How does a small protein get a grip on a surface where oily side chains sit among charged and polar ones? Covering a hydrocarbon patch releases water favorably, but covering a polar group carries a cost unless something replaces the water it loses. That was the problem posed by a partly helical, partly looped site on 6-O-methylguanine-DNA methyltransferase from saccharomyceta. Nothing here was measured: every structure and every effect on binding is a prediction.

The target sequence was: MPKIPTDEQLTFHYAVYSKILQIPKGHVTSYGQISRLIHCPRNARQVGMSLKHMDYYVEFLRDTNGDQIFDLSLIPWWRVINSQGTISKRDTDQAVLRQVQRLTDEDVEVEKFDWTSRSRPPSSWTPYHVDFQRYGWFPEVEDEDEEENDHTQIKVEDTGELD

The starting design, a 78-residue minibinder, was: SKKKKKKLKKEIKKLEKEFKKNKNMSPRKFVVKDTQKMLEKFMPKKTARRFAKMLYAVSDGNPEKAFKRLAEVLLTLM

Modelled complex:
Amino acid sequence: MPKIPTDEQLTFHYAVYSKILQIPKGHVTSYGQISRLIHCPRNARQVGMSLKHMDYYVEFLRDTNGDQIFDLSLIPWWRVINSQGTISKRDTDQAVLRQVQRLTDEDVEVEKFDWTSRSRPPSSWTPYHVDFQRYGWFPEVEDEDEEENDHTQIKVEDTGELD
Amino acid sequence: SKKKKKKLKKEIKKLEKEFKKNKNMSPRKFVVKDTQKMLEKFMPKKTARRFAKMLYAVSDGNPEKAFKRLAEVLLTLM
Repeated sequence: MPKIPTDEQLTFHYAVYSKILQIPKGHVTSYGQISRLIHCPRNARQVGMSLKHMDYYVEFLRDTNGDQIFDLSLIPWWRVINSQGTISKRDTDQAVLRQVQRLTDEDVEVEKFDWTSRSRPPSSWTPYHVDFQRYGWFPEVEDEDEEENDHTQIKVEDTGELD
Repeated sequence: SKKKKKKLKKEIKKLEKEFKKNKNMSPRKFVVKDTQKMLEKFMPKKTARRFAKMLYAVSDGNPEKAFKRLAEVLLTLM
């Protein structure tokens, strides 16, 4: 059972889901780009954890009427992939294929590399790749004119989620 | 508690009125500063400033949306 999130963790998750909803249909971005867009540039891993446990965290994010702020079925989690353009390994091969299917449903071309016939990257990657030049969404980070240069990592990691 | 939620809603409405009265200020700097002040009640100052920038960034540069998102977050935190 995951631990109850702290105030900082809930605020972080709110921003993650809010930004991911802005990814246009038929496009992909990286975990790192999401973290930069929410001004948490060192928290790409925590963006991944927000998505992994999305159905748990949205239960805590409610409006003044007590209704969930985010519709779980509408958050386009499948549009977020690693910075190399590769769909990341997941707990099961089926979870990877579900992400592939969601992207294909949006007319995003997902290439599958044949690892038996060529050199390939480390075992932490899947063979599924998306061309960022065609499908990437990497808008500028607009809050750059603030002069304080704070790159410290926000402690939003829920260690109970890694068991 | 219901008391904290009611007090919070009043404070957010006060901030919105102050913003509407203030025609000469940069909307971004004003909203981020006020958002930070409210978030400091729940987190350290540096973290509150980062989240205030974050909430404005996800509000499409719209101050009224930013105050709405602030209200949603703060009510969730209570």

In the starting model, the binder's third helix lay against target residues including Thr11, Ala15 and Ile38, while its fourth reached target Tyr14 and the loop around Thr64. In each round, a script changed the binder, and the variant was compared with the parent sequence, meaning the best design up to that point.

We begin with Val58→Ile/Glu72→Asp. Here was the deal with this variant: it was predicted to bind about as well as its parent. In helix 3, Ile58 kept valine's contacts with target Ser18 and Lys19 and its backbone hydrogen bond to Gln22, and added Tyr14 and Ala15. In helix 4, the shorter Asp72 still hydrogen-bonded to target Tyr14. Small gains and losses elsewhere accompanied these, and neither change was kept.

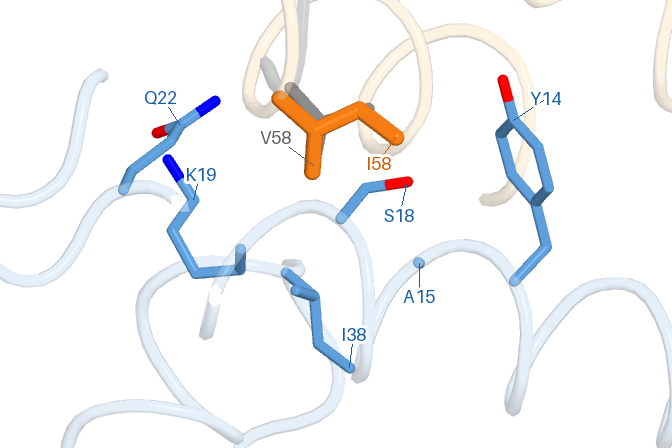
Val58→Ile near target Tyr14, Ala15, Ser18, Lys19 and Gln22, with the old side chain gray, the new one orange and target residues blue, as in all the close-ups. Throughout, dashed lines are the polar contacts of just the one model drawn; only those that persist from model to model count as bonds in the text.

The next round tried Ser59→Asn. As a result, predicted affinity was lost. The serine, in helix 3, had no consistent contact with the target, and the variant could not be placed with confidence, so contacts did not explain the loss. Perhaps the larger amide fitted poorly within the binder itself. Serine stayed.

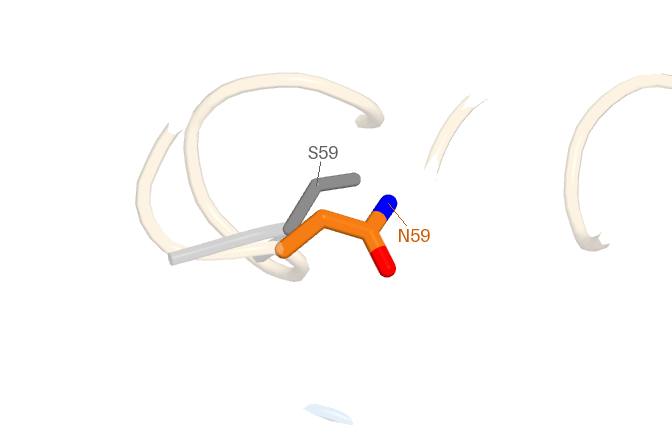
Ser59→Asn, with no target residue close enough to be drawn.

Then came Leu75→Val in helix 4. Put simply, it made the binder stick more tightly in the model. Both side chains rested against target Thr64, so no new partner accounted for the gain. A compact side chain may simply have sat more comfortably beside that loop. This variant became the parent sequence.

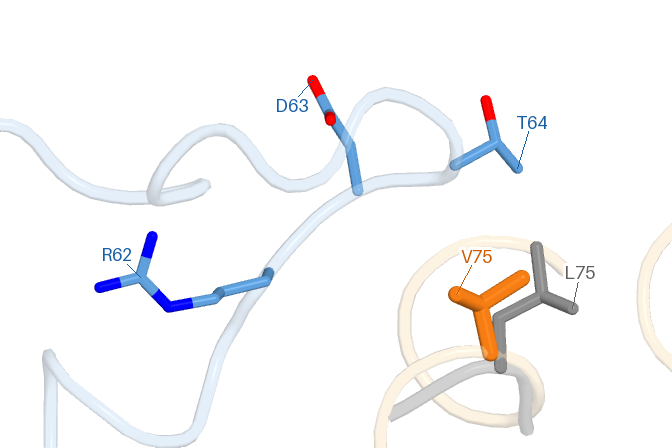
Leu75→Val beside target Arg62, Asp63 and Thr64.

For Val58→Ile/Asp60→Pro, predicted binding strength seemed far lower than for the parent sequence. Binder Asp60, in the loop after helix 3, had hydrogen-bonded to target Gln22, as had the backbone of Val58. The variant had no reliable bound arrangement and was dropped. Since Ile58 had been tolerated earlier, suspicion fell on proline, which cannot make aspartate's hydrogen bond and restricts the backbone, though it was not tested alone.

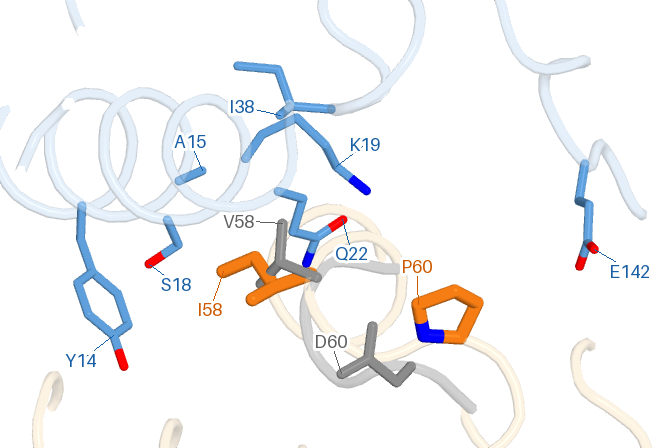
Val58→Ile/Asp60→Pro, with target residues including Ala15, Ser18, Lys19 and Gln22.

With Lys53→Glu/Val58→Asp, the story was that the binder was expected to bind far worse. Both positions lay in helix 3, where Lys53 had grazed target His39, Asp145 and Glu148, and Val58 had leaned on Ser18 and Lys19. The variant gave no trustworthy complex to inspect and was discarded. Glutamate might have been repelled by the acidic stretch, and aspartate might have been costly to bury, but the pairing left the blame undivided.

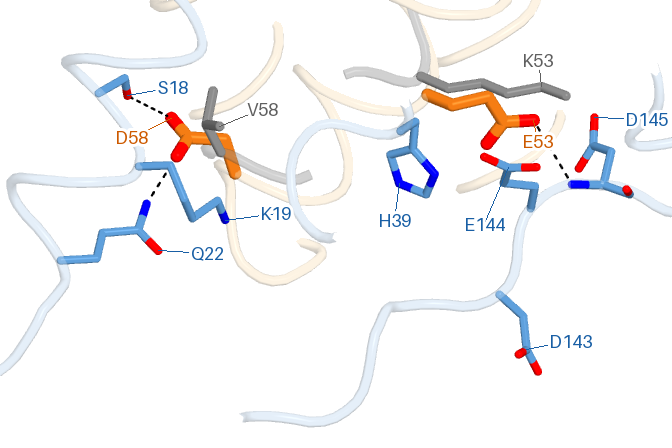
Lys53→Glu/Val58→Asp, with target Ser18, Lys19, Gln22, His39 and the stretch from Asp143 to Asp145.

Following Val32→Ile/Arg69→Met, the binder gained predicted affinity. Position 32, in helix 2, made no lasting target contact either way. In helix 4, Arg69 had hydrogen-bonded to target Tyr14 and Ser18, whereas methionine kept only the packing against Tyr14. A flexible, uncharged side chain may have covered that ring without the cost of dehydrating a charge. Binder Arg28 also picked up a salt bridge to target Asp145. The credit could not be divided, and both changes went forward.

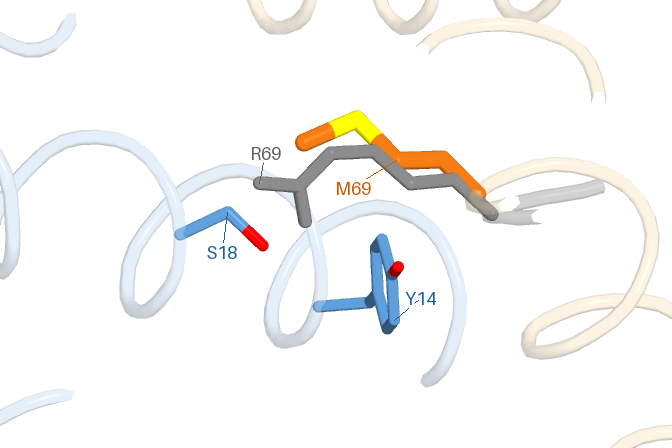
Arg69→Met beside target Tyr14 and Ser18.

Next was Lys65→Phe, also in helix 4. In short, it loosened the modelled grip. Lysine had only brushed target Gln22, and phenylalanine found no regular partner. So small a contact explained little, although trading a well-hydrated charge for a ring with nothing on the target to cover was plausibly a poor bargain. Lysine was retained.

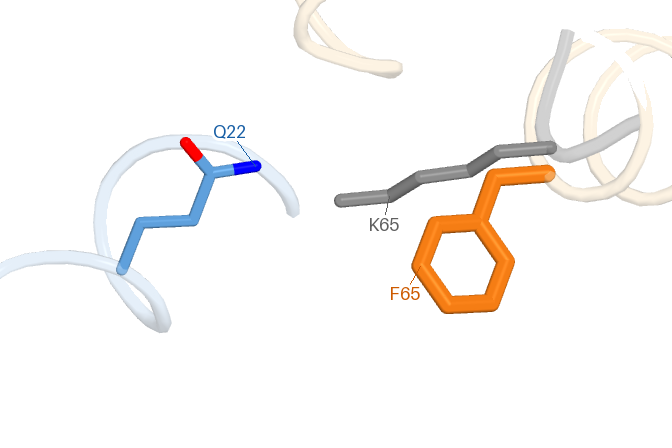
Lys65→Phe near target Gln22.

For Lys9→Asn/Phe42→Ile, computed binding strength seemed level with that of the parent sequence. In helix 1, the contact from position 9 to target Thr64 became faint, while position 42 in helix 2 only skimmed target Asp7 before and after. Backbone-mediated hydrogen bonds appeared elsewhere, and the salt bridge from binder Arg28 to target Asp145 disappeared. These looked like peripheral positions, and the parent sequence stood.

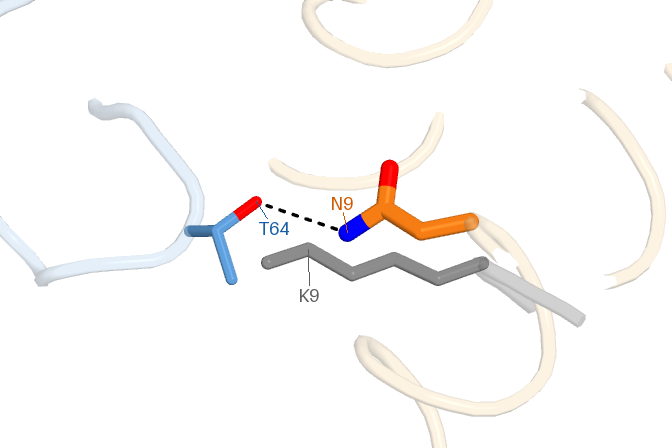
Lys9→Asn beside target Thr64.

As for Arg49→Glu/Leu77→Phe, this variant was predicted to bind about the same. Position 49 in helix 3 gave up its salt bridge to target Glu147. At the end of helix 4, phenylalanine kept leucine's contact with target Asp7 but lost Leu10. Exposed salt bridges compete with water and often contribute little, which may explain the tolerance. Neither change was adopted.

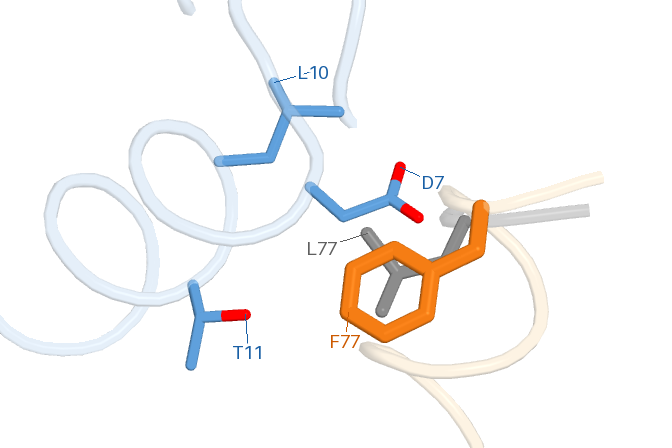
Leu77→Phe near target Asp7, Leu10 and Thr11.

The following round made the single change Arg28→Met, and predicted affinity fell. From helix 2, arginine had formed salt bridges with target Glu144 and Asp145, while methionine made only glancing contact with Glu142 and Glu144. Although arginine's exact partners had shifted between models, this acidic loop apparently favored a positive charge here. Arginine remained.

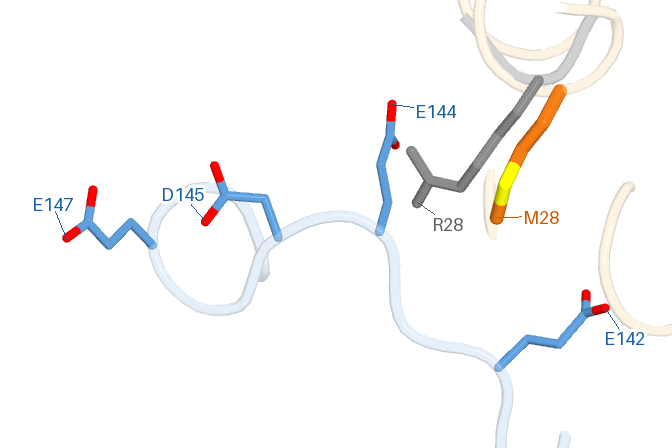
Arg28→Met with target Glu142, Glu144, Asp145 and Glu147.

Then we had Arg50→Ala/Leu77→His. Put plainly, the modelled binder held on far less tightly. Arg50, in helix 3, had formed a salt bridge with target Asp150, hydrogen-bonded to the backbone of Asp150 and Thr152, and lain against Ile154. Leu77 had touched target Asp7 and Leu10. The variant could not be positioned reliably and was set aside. Alanine lacks arginine's reach and charge, and histidine is more polar than leucine, so either could have contributed.

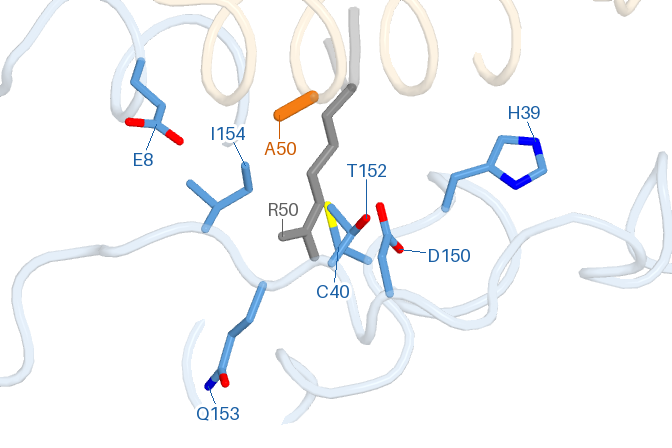
Arg50→Ala with target residues including His39, Cys40, Asp150, Thr152 and Ile154.

For Met54→Ile in helix 3, predicted binding strength seemed higher than for the parent sequence. Methionine had stretched across target Thr11, Phe12, Ala15 and Ile38. Isoleucine touched just Ile38 and Cys40, while binder Phe51 gained contact with target Phe12. One reading is that the long side chain had been crowding its neighbors, so that withdrawing it improved the fit. Ile54 was carried forward.

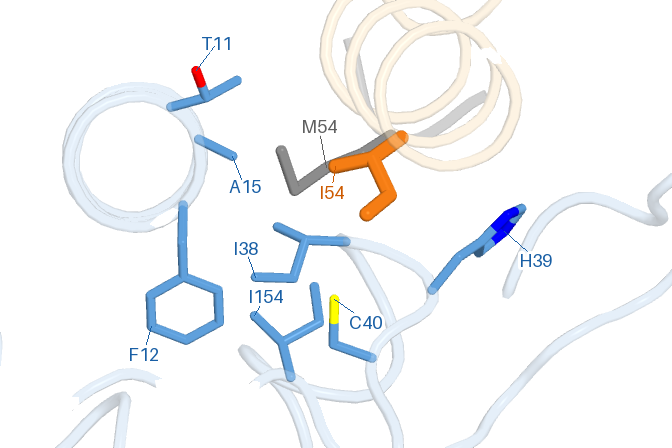
Met54→Ile among target Thr11, Phe12, Ala15, Ile38 and Cys40.

With Ile54→Gly/Val58→Ile, the upshot was a binder expected to bind better. Gly54 hardly reached target Ile38 and His39, while Ile58 added Lys19 to valine's contacts with Ala15, Ser18 and Ile38. Binder Arg50 lost its bonds to target Asp150 but settled against His39 and Cys40. Glycine usually destabilizes a helix, yet here it may have let helix 3 nestle closer, with isoleucine supplying packing a turn away. Ile58 had brought no gain in its earlier pairings, so context seemed to matter. Both changes entered the parent sequence.

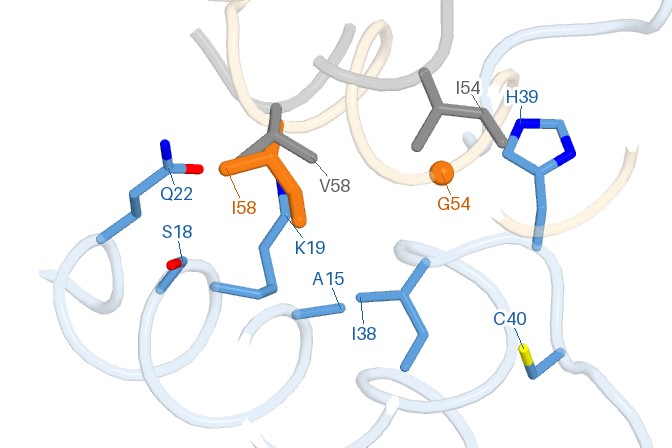
Ile54→Gly/Val58→Ile facing target Ala15, Ser18, Lys19, Gln22, Ile38 and His39.

As a result of Asp34→Asn/Thr76→Ile, predicted affinity rose. Position 34 in helix 2 had no persistent target contact in either form. In helix 4, Ile76 gave up threonine's hydrogen bond to the backbone of target Arg62, kept Leu10 and Leu61, and added Tyr14 and Ile69. Replacing a hydroxyl with hydrocarbon in that oily pocket was the likelier explanation, though the changes were never separated. Both were kept.

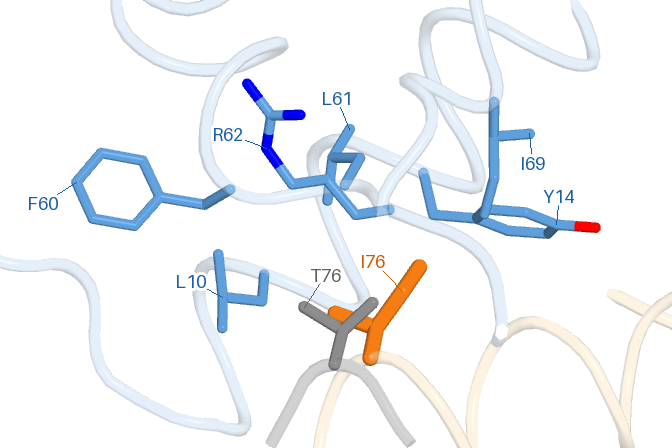
Thr76→Ile among target Leu10, Tyr14, Leu61, Arg62 and Ile69.

Another round combined Thr47→Leu/Ile58→Gln in helix 3. Simply put, the predicted hold weakened. Leu47 touched target Glu8 and Ile154 just as threonine had. Gln58 gained a hydrogen bond to the backbone of target Ala15 but lost packing against Ala15, Ser18 and Ile38, and binder Arg50 and Phe51 shed contacts too. The new bond perhaps failed to repay the lost nonpolar fit, although leucine may have shared responsibility. The parent sequence was unchanged.

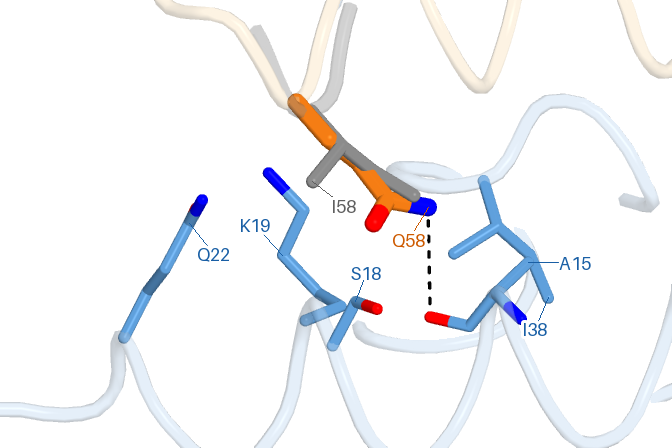
Ile58→Gln near target Ala15, Ser18, Lys19, Gln22 and Ile38.

For Arg28→Lys/Arg50→Lys, modelled binding strength seemed on a par with the parent sequence. Lys28 preserved the salt bridge to target Glu142. Lys50 lost arginine's hydrogen bonds to the backbone of target Asp150 and Thr152, and only grazed Ile38, His39 and Cys40. This suggested that positive charge mattered more than arginine's particular bonds. The arginines stayed.

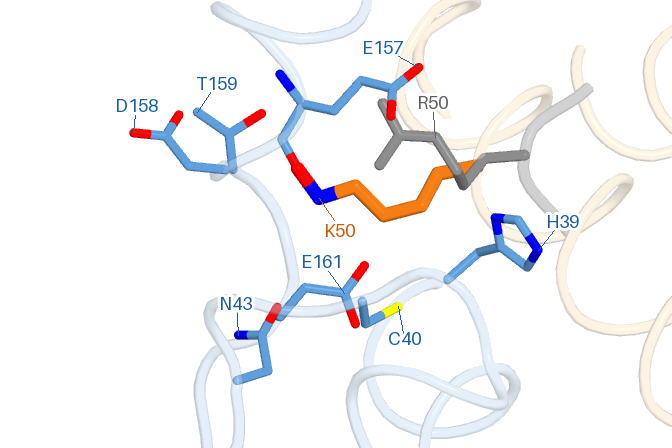
Arg50→Lys with target residues including His39, Cys40 and Asp158.

And here was the deal with Phe51→Tyr/Val75→Ala: binding was predicted to be about the same. In helix 3, Tyr51 kept the ring against target Thr11, Phe12 and Cys40, hydrogen-bonded to the backbone of Glu8, and lost Ile154. Ala75 touched target Asp63 and Thr64 as valine had, consistent with that position needing little bulk. Neither change was taken up.

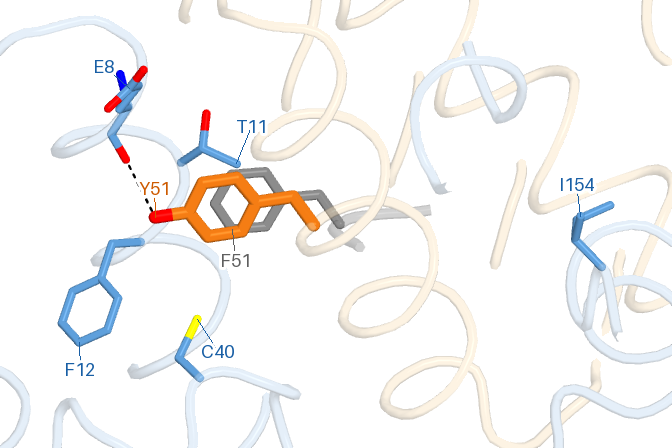
Phe51→Tyr among target Glu8, Thr11, Phe12, Cys40 and Ile154.

The best design overall therefore carried Val32→Ile/Asp34→Asn/Met54→Gly/Val58→Ile/Arg69→Met/Leu75→Val/Thr76→Ile. It was predicted to bind far better than the starting design, with a confidently modelled interface.

Its sequence was: SKKKKKKLKKEIKKLEKEFKKNKNMSPRKFVIKNTQKMLEKFMPKKTARRFAKGLYAISDGNPEKAFKMLAEVLVILM

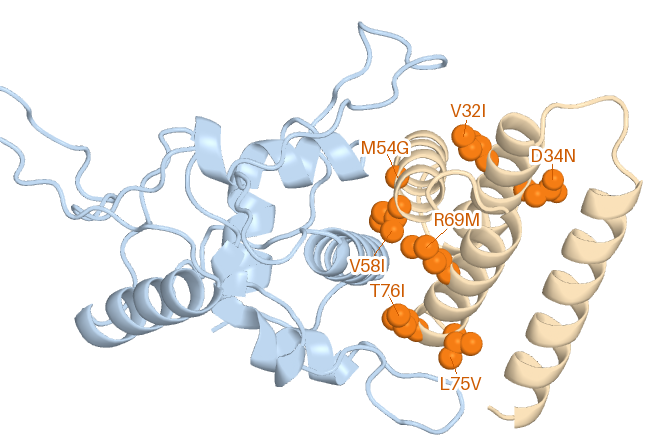
The whole final complex, with the target pale blue, the binder pale orange and side chains that differ from the start as orange spheres.

So what did this target want? The predictions favored a closely fitted, largely nonpolar face on binder helices 3 and 4. That meant an aromatic ring at 51 against target Thr11 and Phe12, little bulk at 54, and a branched hydrocarbon at 58 against target Ala15, Ser18 and Ile38. On helix 4, they favored methionine at 69 and a hydrogen-bonding acid at 72 beside target Tyr14, a compact side chain at 75, and isoleucine at 76 in the pocket of target Leu10, Leu61 and Ile69. Toward the target's acidic loop, they favored positive charge at binder 28 and probably 50.

The predictions argued against asparagine at binder 59, phenylalanine at 65 and methionine at 28. Less certainly, because these came in pairs, they disfavored polar side chains at 58, proline at 60, glutamate at 53, alanine at 50 and histidine at 77. In these models, a snug nonpolar fit often appeared to be worth more than an extra hydrogen bond.